The target is a Ca2+-binding EF-hand superfamily protein from Actinomycetes, possibly a single domain of it: MPVTESQAHALAVRFQHWDRDHNGHMEWSDMENAVRRLGEAFGRTEDSREWGALAESCRRYWQVLVQHADTDRDGRISQDEYVTAFGDGVMADPAAFDGVFRSLLENVVRLADVDGDGRLGKEEYTRLMGSWYNAGESDAEALFGRLDADRDGFLTLDELVRSASSTFVDDDPVLTEPPPSR

The starting design is a 70-residue minibinder: SFSFFSFFILYWISQQAQAYARRTGDRERAREILIRQIRLLFRYERENGGPFTREQRRELKREVRRLLAQ

The site is a broad, largely hydrophobic surface that includes target Tyr61, Tyr82, Phe86, Phe101, Leu105 and Phe168, with acidic residues around its edges. The binder has three helices, and every mutation below is in the binder. All structures and outcomes here are computed, and none is measured. Each round is compared with the parent sequence, the best design up to that point.

## Round 1

Problem: What happens when Trp12, in helix 1, is changed to Tyr?

Solution: The mutation is predicted to strengthen binding and is carried forward. Trp12 lies against target Ser165, Phe168 and Val169, whereas Tyr12 meets Val161 and Ser165. The smaller ring may fit this partly polar spot more easily.

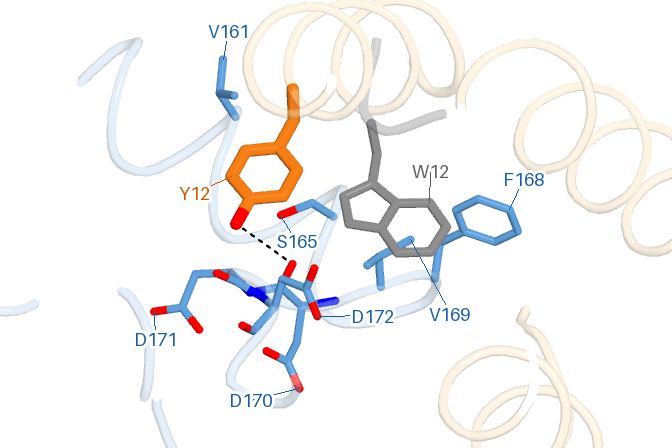
Trp12 to Tyr near target Val161, Ser165 and Phe168, with the old side chain gray, the new one orange and target residues blue. Each close-up shows one of several predicted models, with close polar atoms joined by dashes; some don't hold up in repeat predictions, and the text doesn't count them.

## Round 2

Problem: How does the design fare with Phe5 to Ile in helix 1 and Ile38 to Thr in helix 2?

Solution: It ranks higher and becomes the parent sequence. Ile5 keeps target Met129 but gives up Trp132 and Ala164, while Thr38 retains target Val83 and Phe86. The binder shifts, so smaller side chains may let it settle better, though neither mutation can be credited alone.

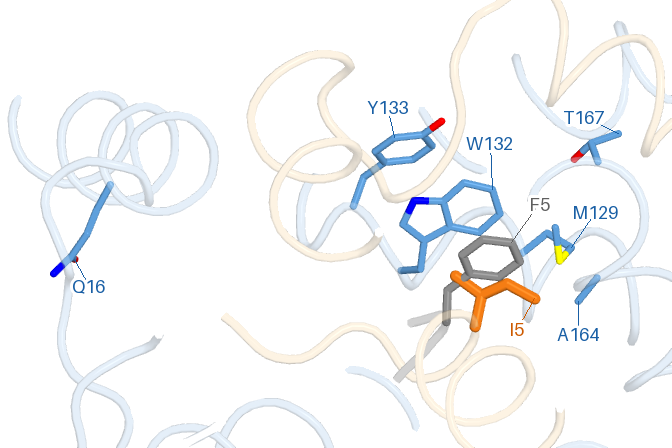
Phe5 to Ile, with target Met129, Trp132 and Ala164.

## Round 3

Problem: What follows from Leu10 to Trp and Tyr20 to Glu, both in helix 1?

Solution: The pair is predicted to be severely damaging and is dropped. Trp10 adds target Tyr82 to leucine's partners, Phe86 and Phe101, but the binder moves and its Leu40 and Leu41 leave target Phe168. Position 20 has no lasting contact either way, which suggests that the bulky Trp is responsible.

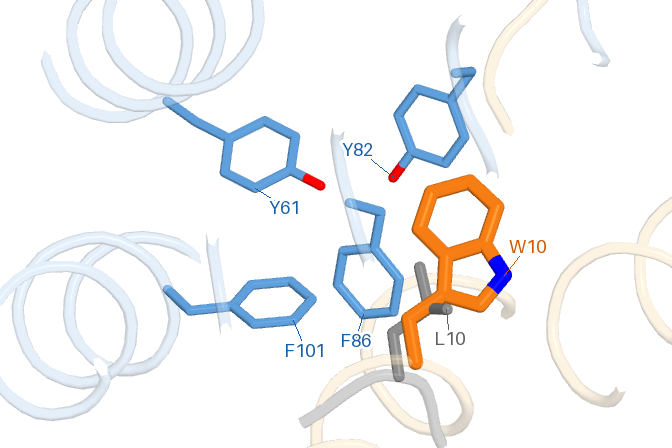
Leu10 to Trp, with target Tyr82, Phe86 and Phe101.

## Round 4

Problem: What is the effect of Gln18 to Leu in helix 1?

Solution: It is expected to reduce affinity sharply and is rejected. Gln18 rests on target Val90 and Pro94 and hydrogen bonds to Asp98, a bond leucine cannot make. The variant has no reliable modelled placement, so a need for polarity here is only an inference.

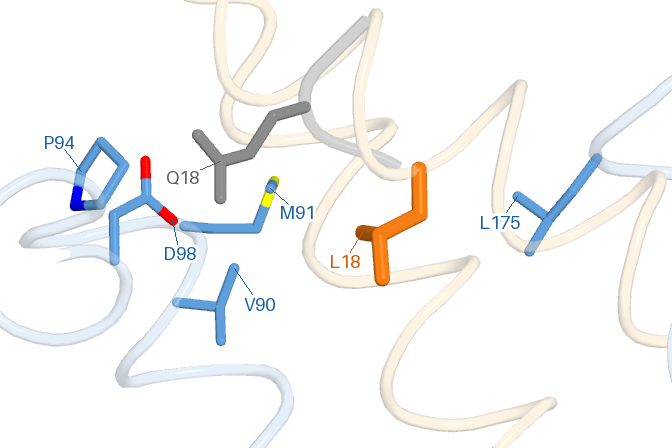
Gln18 to Leu, with the variant overlaid on the earlier pose near target Val90, Pro94 and Asp98.

## Round 5

Problem: What comes of combining Phe7 to Leu in helix 1, Gln37 to Met and Phe42 to Leu in helix 2, and Phe52 to Pro in a loop?

Solution: The combination is computed to be favorable and becomes the parent sequence. Leu7 keeps only target Tyr61, Leu42 keeps only Tyr82, and positions 37 and 52 lose their contacts. As the binder shifts, its Phe4 gains target Trp132, its Phe8 gains Leu104 and its Leu10 gains Tyr82. Less bulk may allow a better overall fit, but the individual contributions are unknown.

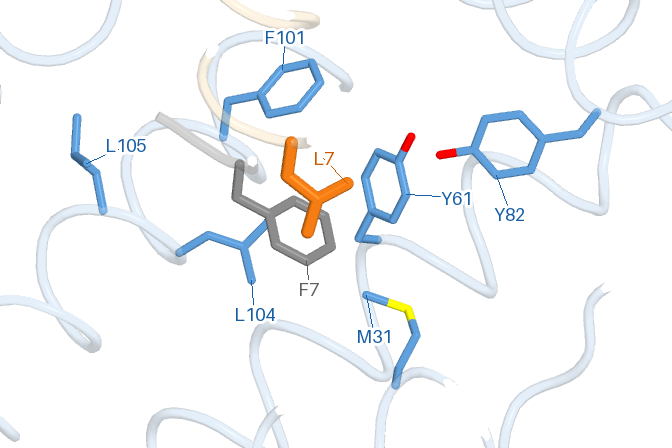
Phe7 to Leu, with target Met31, Tyr61, Phe101 and Leu104.

## Round 6

Problem: How do Tyr11 to Phe, Tyr12 to Phe, Thr38 to Ser and Arg57 to Tyr, spread over all three helices, act together?

Solution: They are predicted to weaken binding and are discarded. Phe11 touches more of the target and Phe12 changes partners, but Ser38 loses target Tyr82 and Phe86. Tyr57 forfeits arginine's salt bridge to target Asp171 and its hydrogen bond to the Glu137 backbone. The losses at 38 and 57 are both plausible causes.

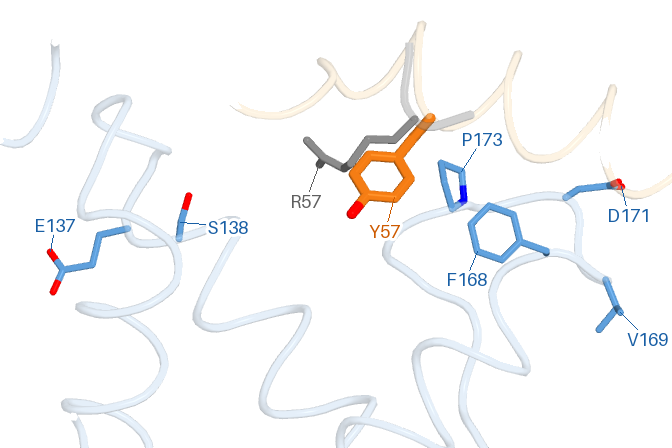
Arg57 to Tyr, with target Glu137, Asp171 and Pro173.

## Round 7

Problem: What results from the loop mutations Phe2 to Asp and Pro51 to Tyr, together with Arg27 to Leu in helix 2 and Arg54 to Gln in helix 3?

Solution: The variant ranks far lower and is not kept. Asp2 abandons target Asp30, Met31 and Arg37, while Leu27 and Gln54 lose the hydrogen bonds to target Met91 and Glu137, respectively. Tyr51 finds target Met129, Tyr133 and Ala135, but the binder is displaced and its Phe4 leaves target Ala34, Val35 and Leu38. No single mutation can be blamed.

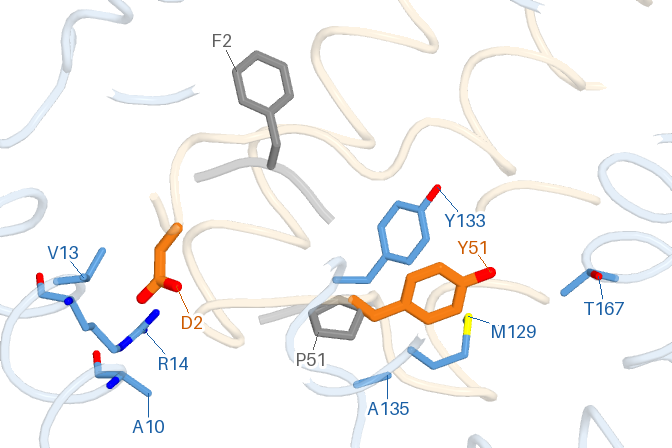
Phe2 to Asp and Pro51 to Tyr, with the old binder overlaid on the new pose near target Val13, Arg14, Met129 and Tyr133.

## Round 8

Problem: What do Gln18 to Glu in helix 1 and Gly49 to Glu in a loop do?

Solution: They are predicted to be tolerated, with no gain, so the parent sequence stays. Glu18 keeps target Pro94 but loses Val90 and the bond to Asp98, which binder Tyr11 now hydrogen bonds instead. Position 49 remains out of steady contact. Taken with round 4, this suggests that polarity at 18 matters more than that particular bond.

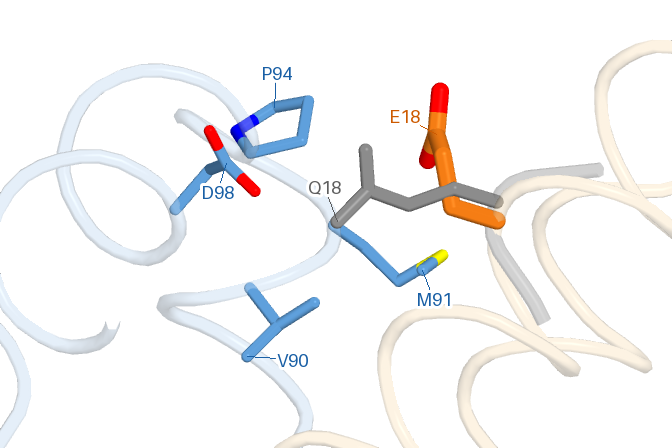
Gln18 to Glu, with target Val90, Pro94 and Asp98.

## Round 9

Problem: How does the design respond to Tyr11 to Phe and Tyr12 to Phe in helix 1, plus Ile35 to Arg and Leu42 to Phe in helix 2?

Solution: It ranks about the same and is not adopted. Arg35 forms a salt bridge with target Asp88, and Phe42 adds target Gln79 and Val83. Phe11 stays on target Phe101, while Phe12 keeps only Ser165. Unless gains mask losses, the tyrosine hydroxyls seem dispensable, pointing to position 38 or 57 in round 6.

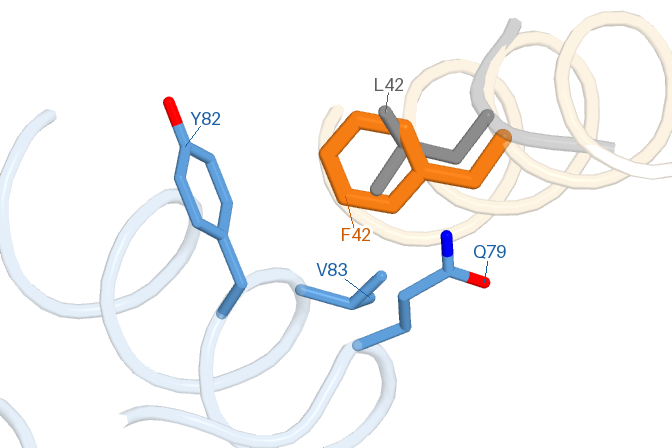
Leu42 to Phe, with target Gln79, Tyr82 and Val83.

## Round 10

Problem: What does Phe8 to Tyr do in helix 1?

Solution: The mutation is computed to be unfavorable and is dropped. Phe8 sits among target Leu104, Leu105, Val108 and Phe168; Tyr8 keeps only Leu105 and picks up Ala164. Binder Phe2 also loses its backbone hydrogen bond to target Arg37. A hydroxyl probably suits this greasy pocket poorly.

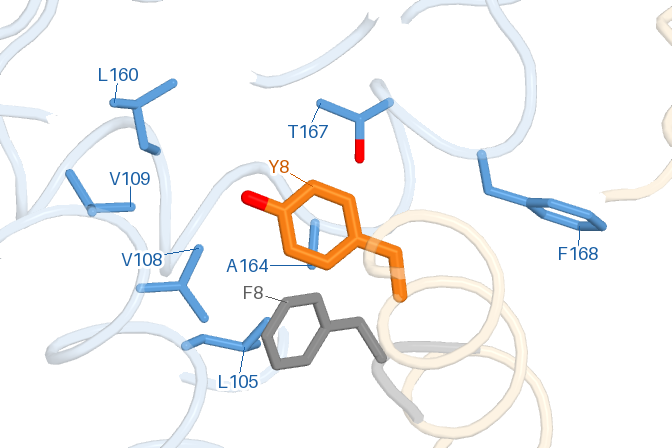
Phe8 to Tyr, with target Leu105, Val108, Ala164 and Phe168.

## Round 11

Problem: What is the outcome of Arg58 to Gln in helix 3?

Solution: Predicted binding is essentially unchanged, and the parent sequence stands. The salt bridge to target Asp172 disappears with nothing to replace it. Charge pairs at an interface's edge compete with water, which may explain the small effect.

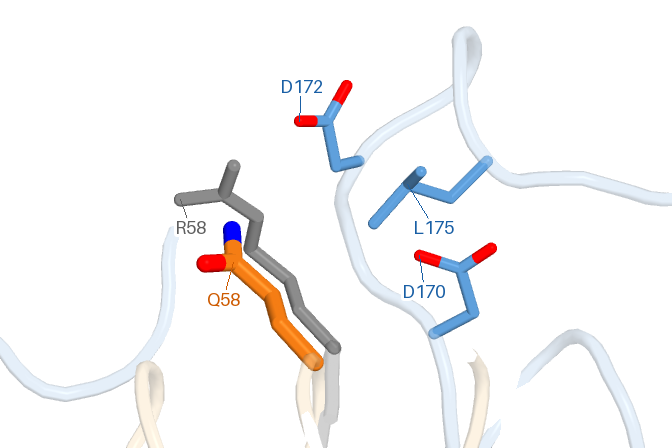
Arg58 to Gln, with target Asp170 and Asp172.

## Round 12

Problem: How does Ile5 to Met in helix 1 compare?

Solution: It is predicted to be tolerated without benefit, so Ile5 remains. Met5 holds on to target Trp132 and Phe168 and adds Tyr133. This aromatic patch appears to accept either aliphatic side chain.

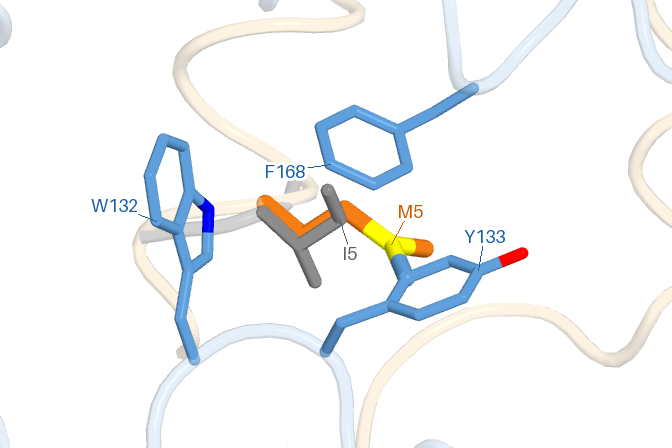
Ile5 to Met, with target Trp132, Tyr133 and Phe168.

## Round 13

Problem: What happens with Leu10 to Trp alone?

Solution: It is predicted to weaken binding greatly and is rejected. Trp10 touches the same target Tyr82 and Phe86 as leucine, but the binder shifts. Its Phe8 loses target Leu104 and Val108, and its Phe2 loses the bond to target Arg37. The large ring seems to push helix 1 out of place, which could also account for round 3.

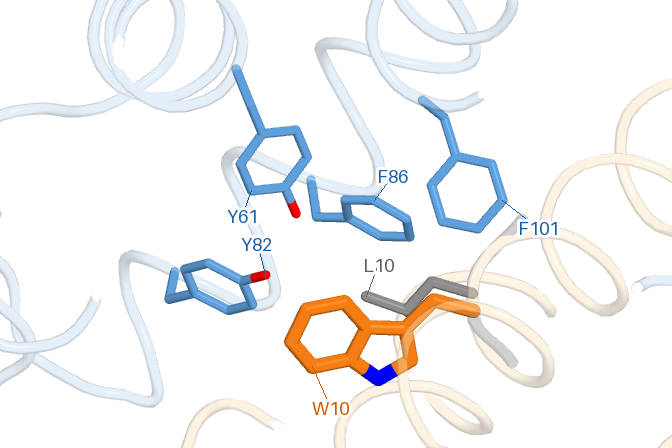
Leu10 to Trp, with target Tyr61, Tyr82 and Phe86.

## Round 14

Problem: What is the effect of Ser1 to Lys and Pro51 to Trp, both outside the helices?

Solution: This design ranks much lower and is discarded. Lys1 brings a positive charge close to target Arg37. Pro51 only grazes target Trp132, whereas Trp51 lies against Met129, Tyr133 and Thr167, and the binder moves. Charge repulsion, bulk at 51 as in round 7, or both may be responsible.

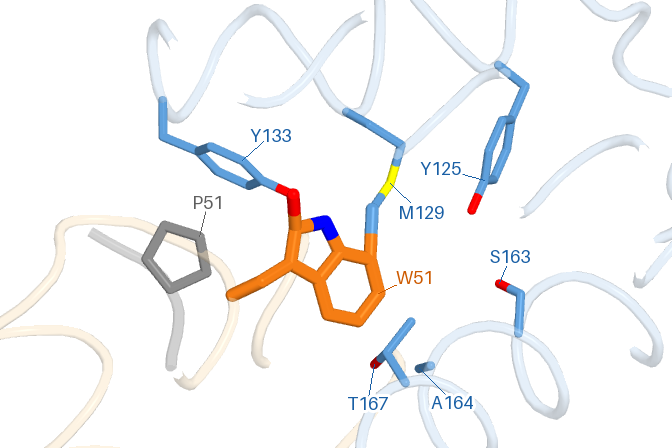
Pro51 to Trp, with the old binder overlaid on the new pose near target Met129, Tyr133 and Thr167.

## Round 15

Problem: What follows from Thr53 to Arg, in the loop before helix 3?

Solution: The mutation is computed to be neutral and is not retained. Thr53 just brushes target Glu137, and Arg53 finds no steady partner despite that nearby acid.

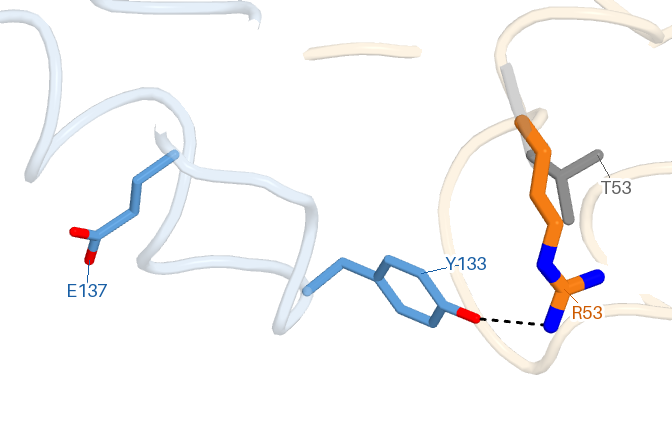
Thr53 to Arg, with target Tyr133 and Glu137.

## Round 16

Problem: How do Leu10 to Phe in helix 1 and Arg58 to Lys in helix 3 fare?

Solution: Together they are expected to reduce affinity and are dropped. Phe10 adds target Phe101 to Tyr82 and Phe86, while Lys58 trades the salt bridge to target Asp172 for a glancing contact with Asp170. Losing that bridge made little difference in round 11, so crowding at 10 is the likelier cause.

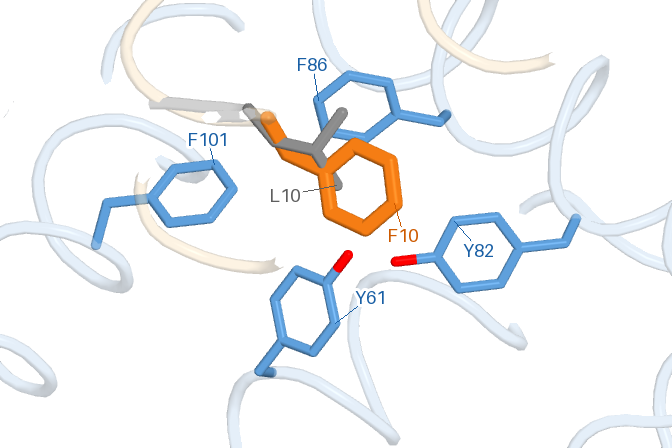
Leu10 to Phe, with target Tyr82, Phe86 and Phe101.

## Round 17

Problem: What does Leu42 to Phe do by itself in helix 2?

Solution: The variant ranks level with the parent sequence, which is kept. Phe42 extends from target Tyr82 to Gln79 and Val83 without a predicted benefit. This suggests that the gain in round 5 owes more to the other mutations made there.

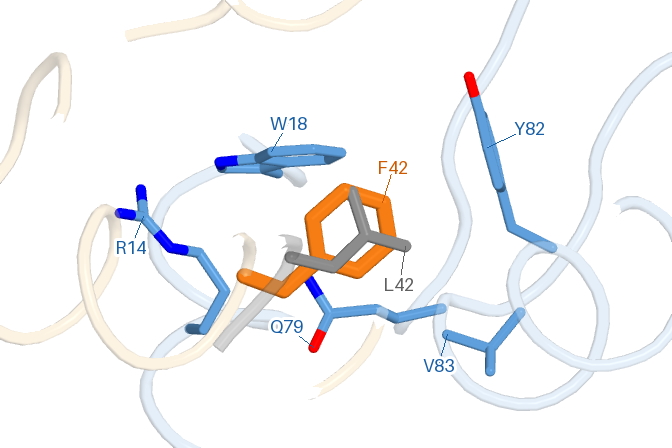
Leu42 to Phe, with target Gln79, Tyr82 and Val83.

## What the target wants

The best design overall comes from round 5 and ranks far higher than the start, with a confidently predicted interface. It carries Phe5 to Ile, Phe7 to Leu, Trp12 to Tyr, Gln37 to Met, Ile38 to Thr, Phe42 to Leu and Phe52 to Pro.

Final sequence: SFSFISLFILYYISQQAQAYARRTGDRERAREILIRMTRLLLRYERENGGPPTREQRRELKREVRRLLAQ

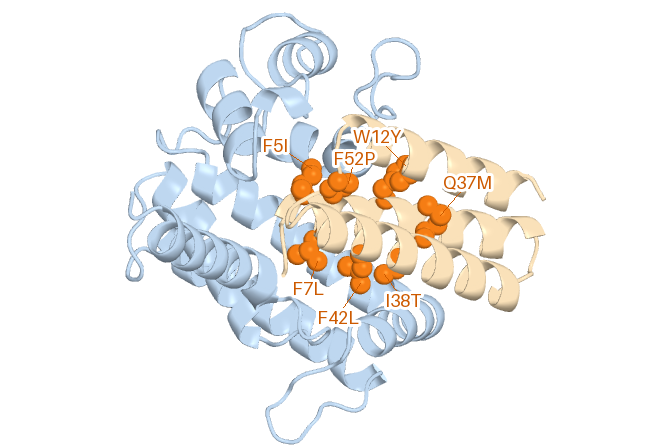
The final complex, with the target pale blue, the binder pale orange and side chains that differ from the start as orange spheres.

The predictions favor a hydrophobic helix 1 whose side chains fit without crowding. Binder Phe4 fills the patch around target Val35, Leu38 and Trp132, and Phe8 the pocket around target Leu105. Leu suits binder position 10, Ile or Met suits 5, Tyr is preferred to Trp at 12, and 18 does best with a polar residue such as Gln or Glu.

On helix 2, binder Leu34 and Thr38 cover the target surface around Phe86, and position 42 accepts Leu or Phe. Binder Arg31, Arg57 and Lys61 pair with target Asp88, Asp171 and Asp170, respectively, although their separate value is untested and the bridge from Arg58 appears optional.

The predictions argue against aromatic rings at binder position 10, a hydroxyl at 8 and Leu at 18. Less certainly, they disfavor large aromatics at 51, a positive charge at 1, and stripping away the contacts of Phe2, Thr38 or Arg57. Extra contacts alone often bring no predicted gain, especially when they displace the rest of the binder.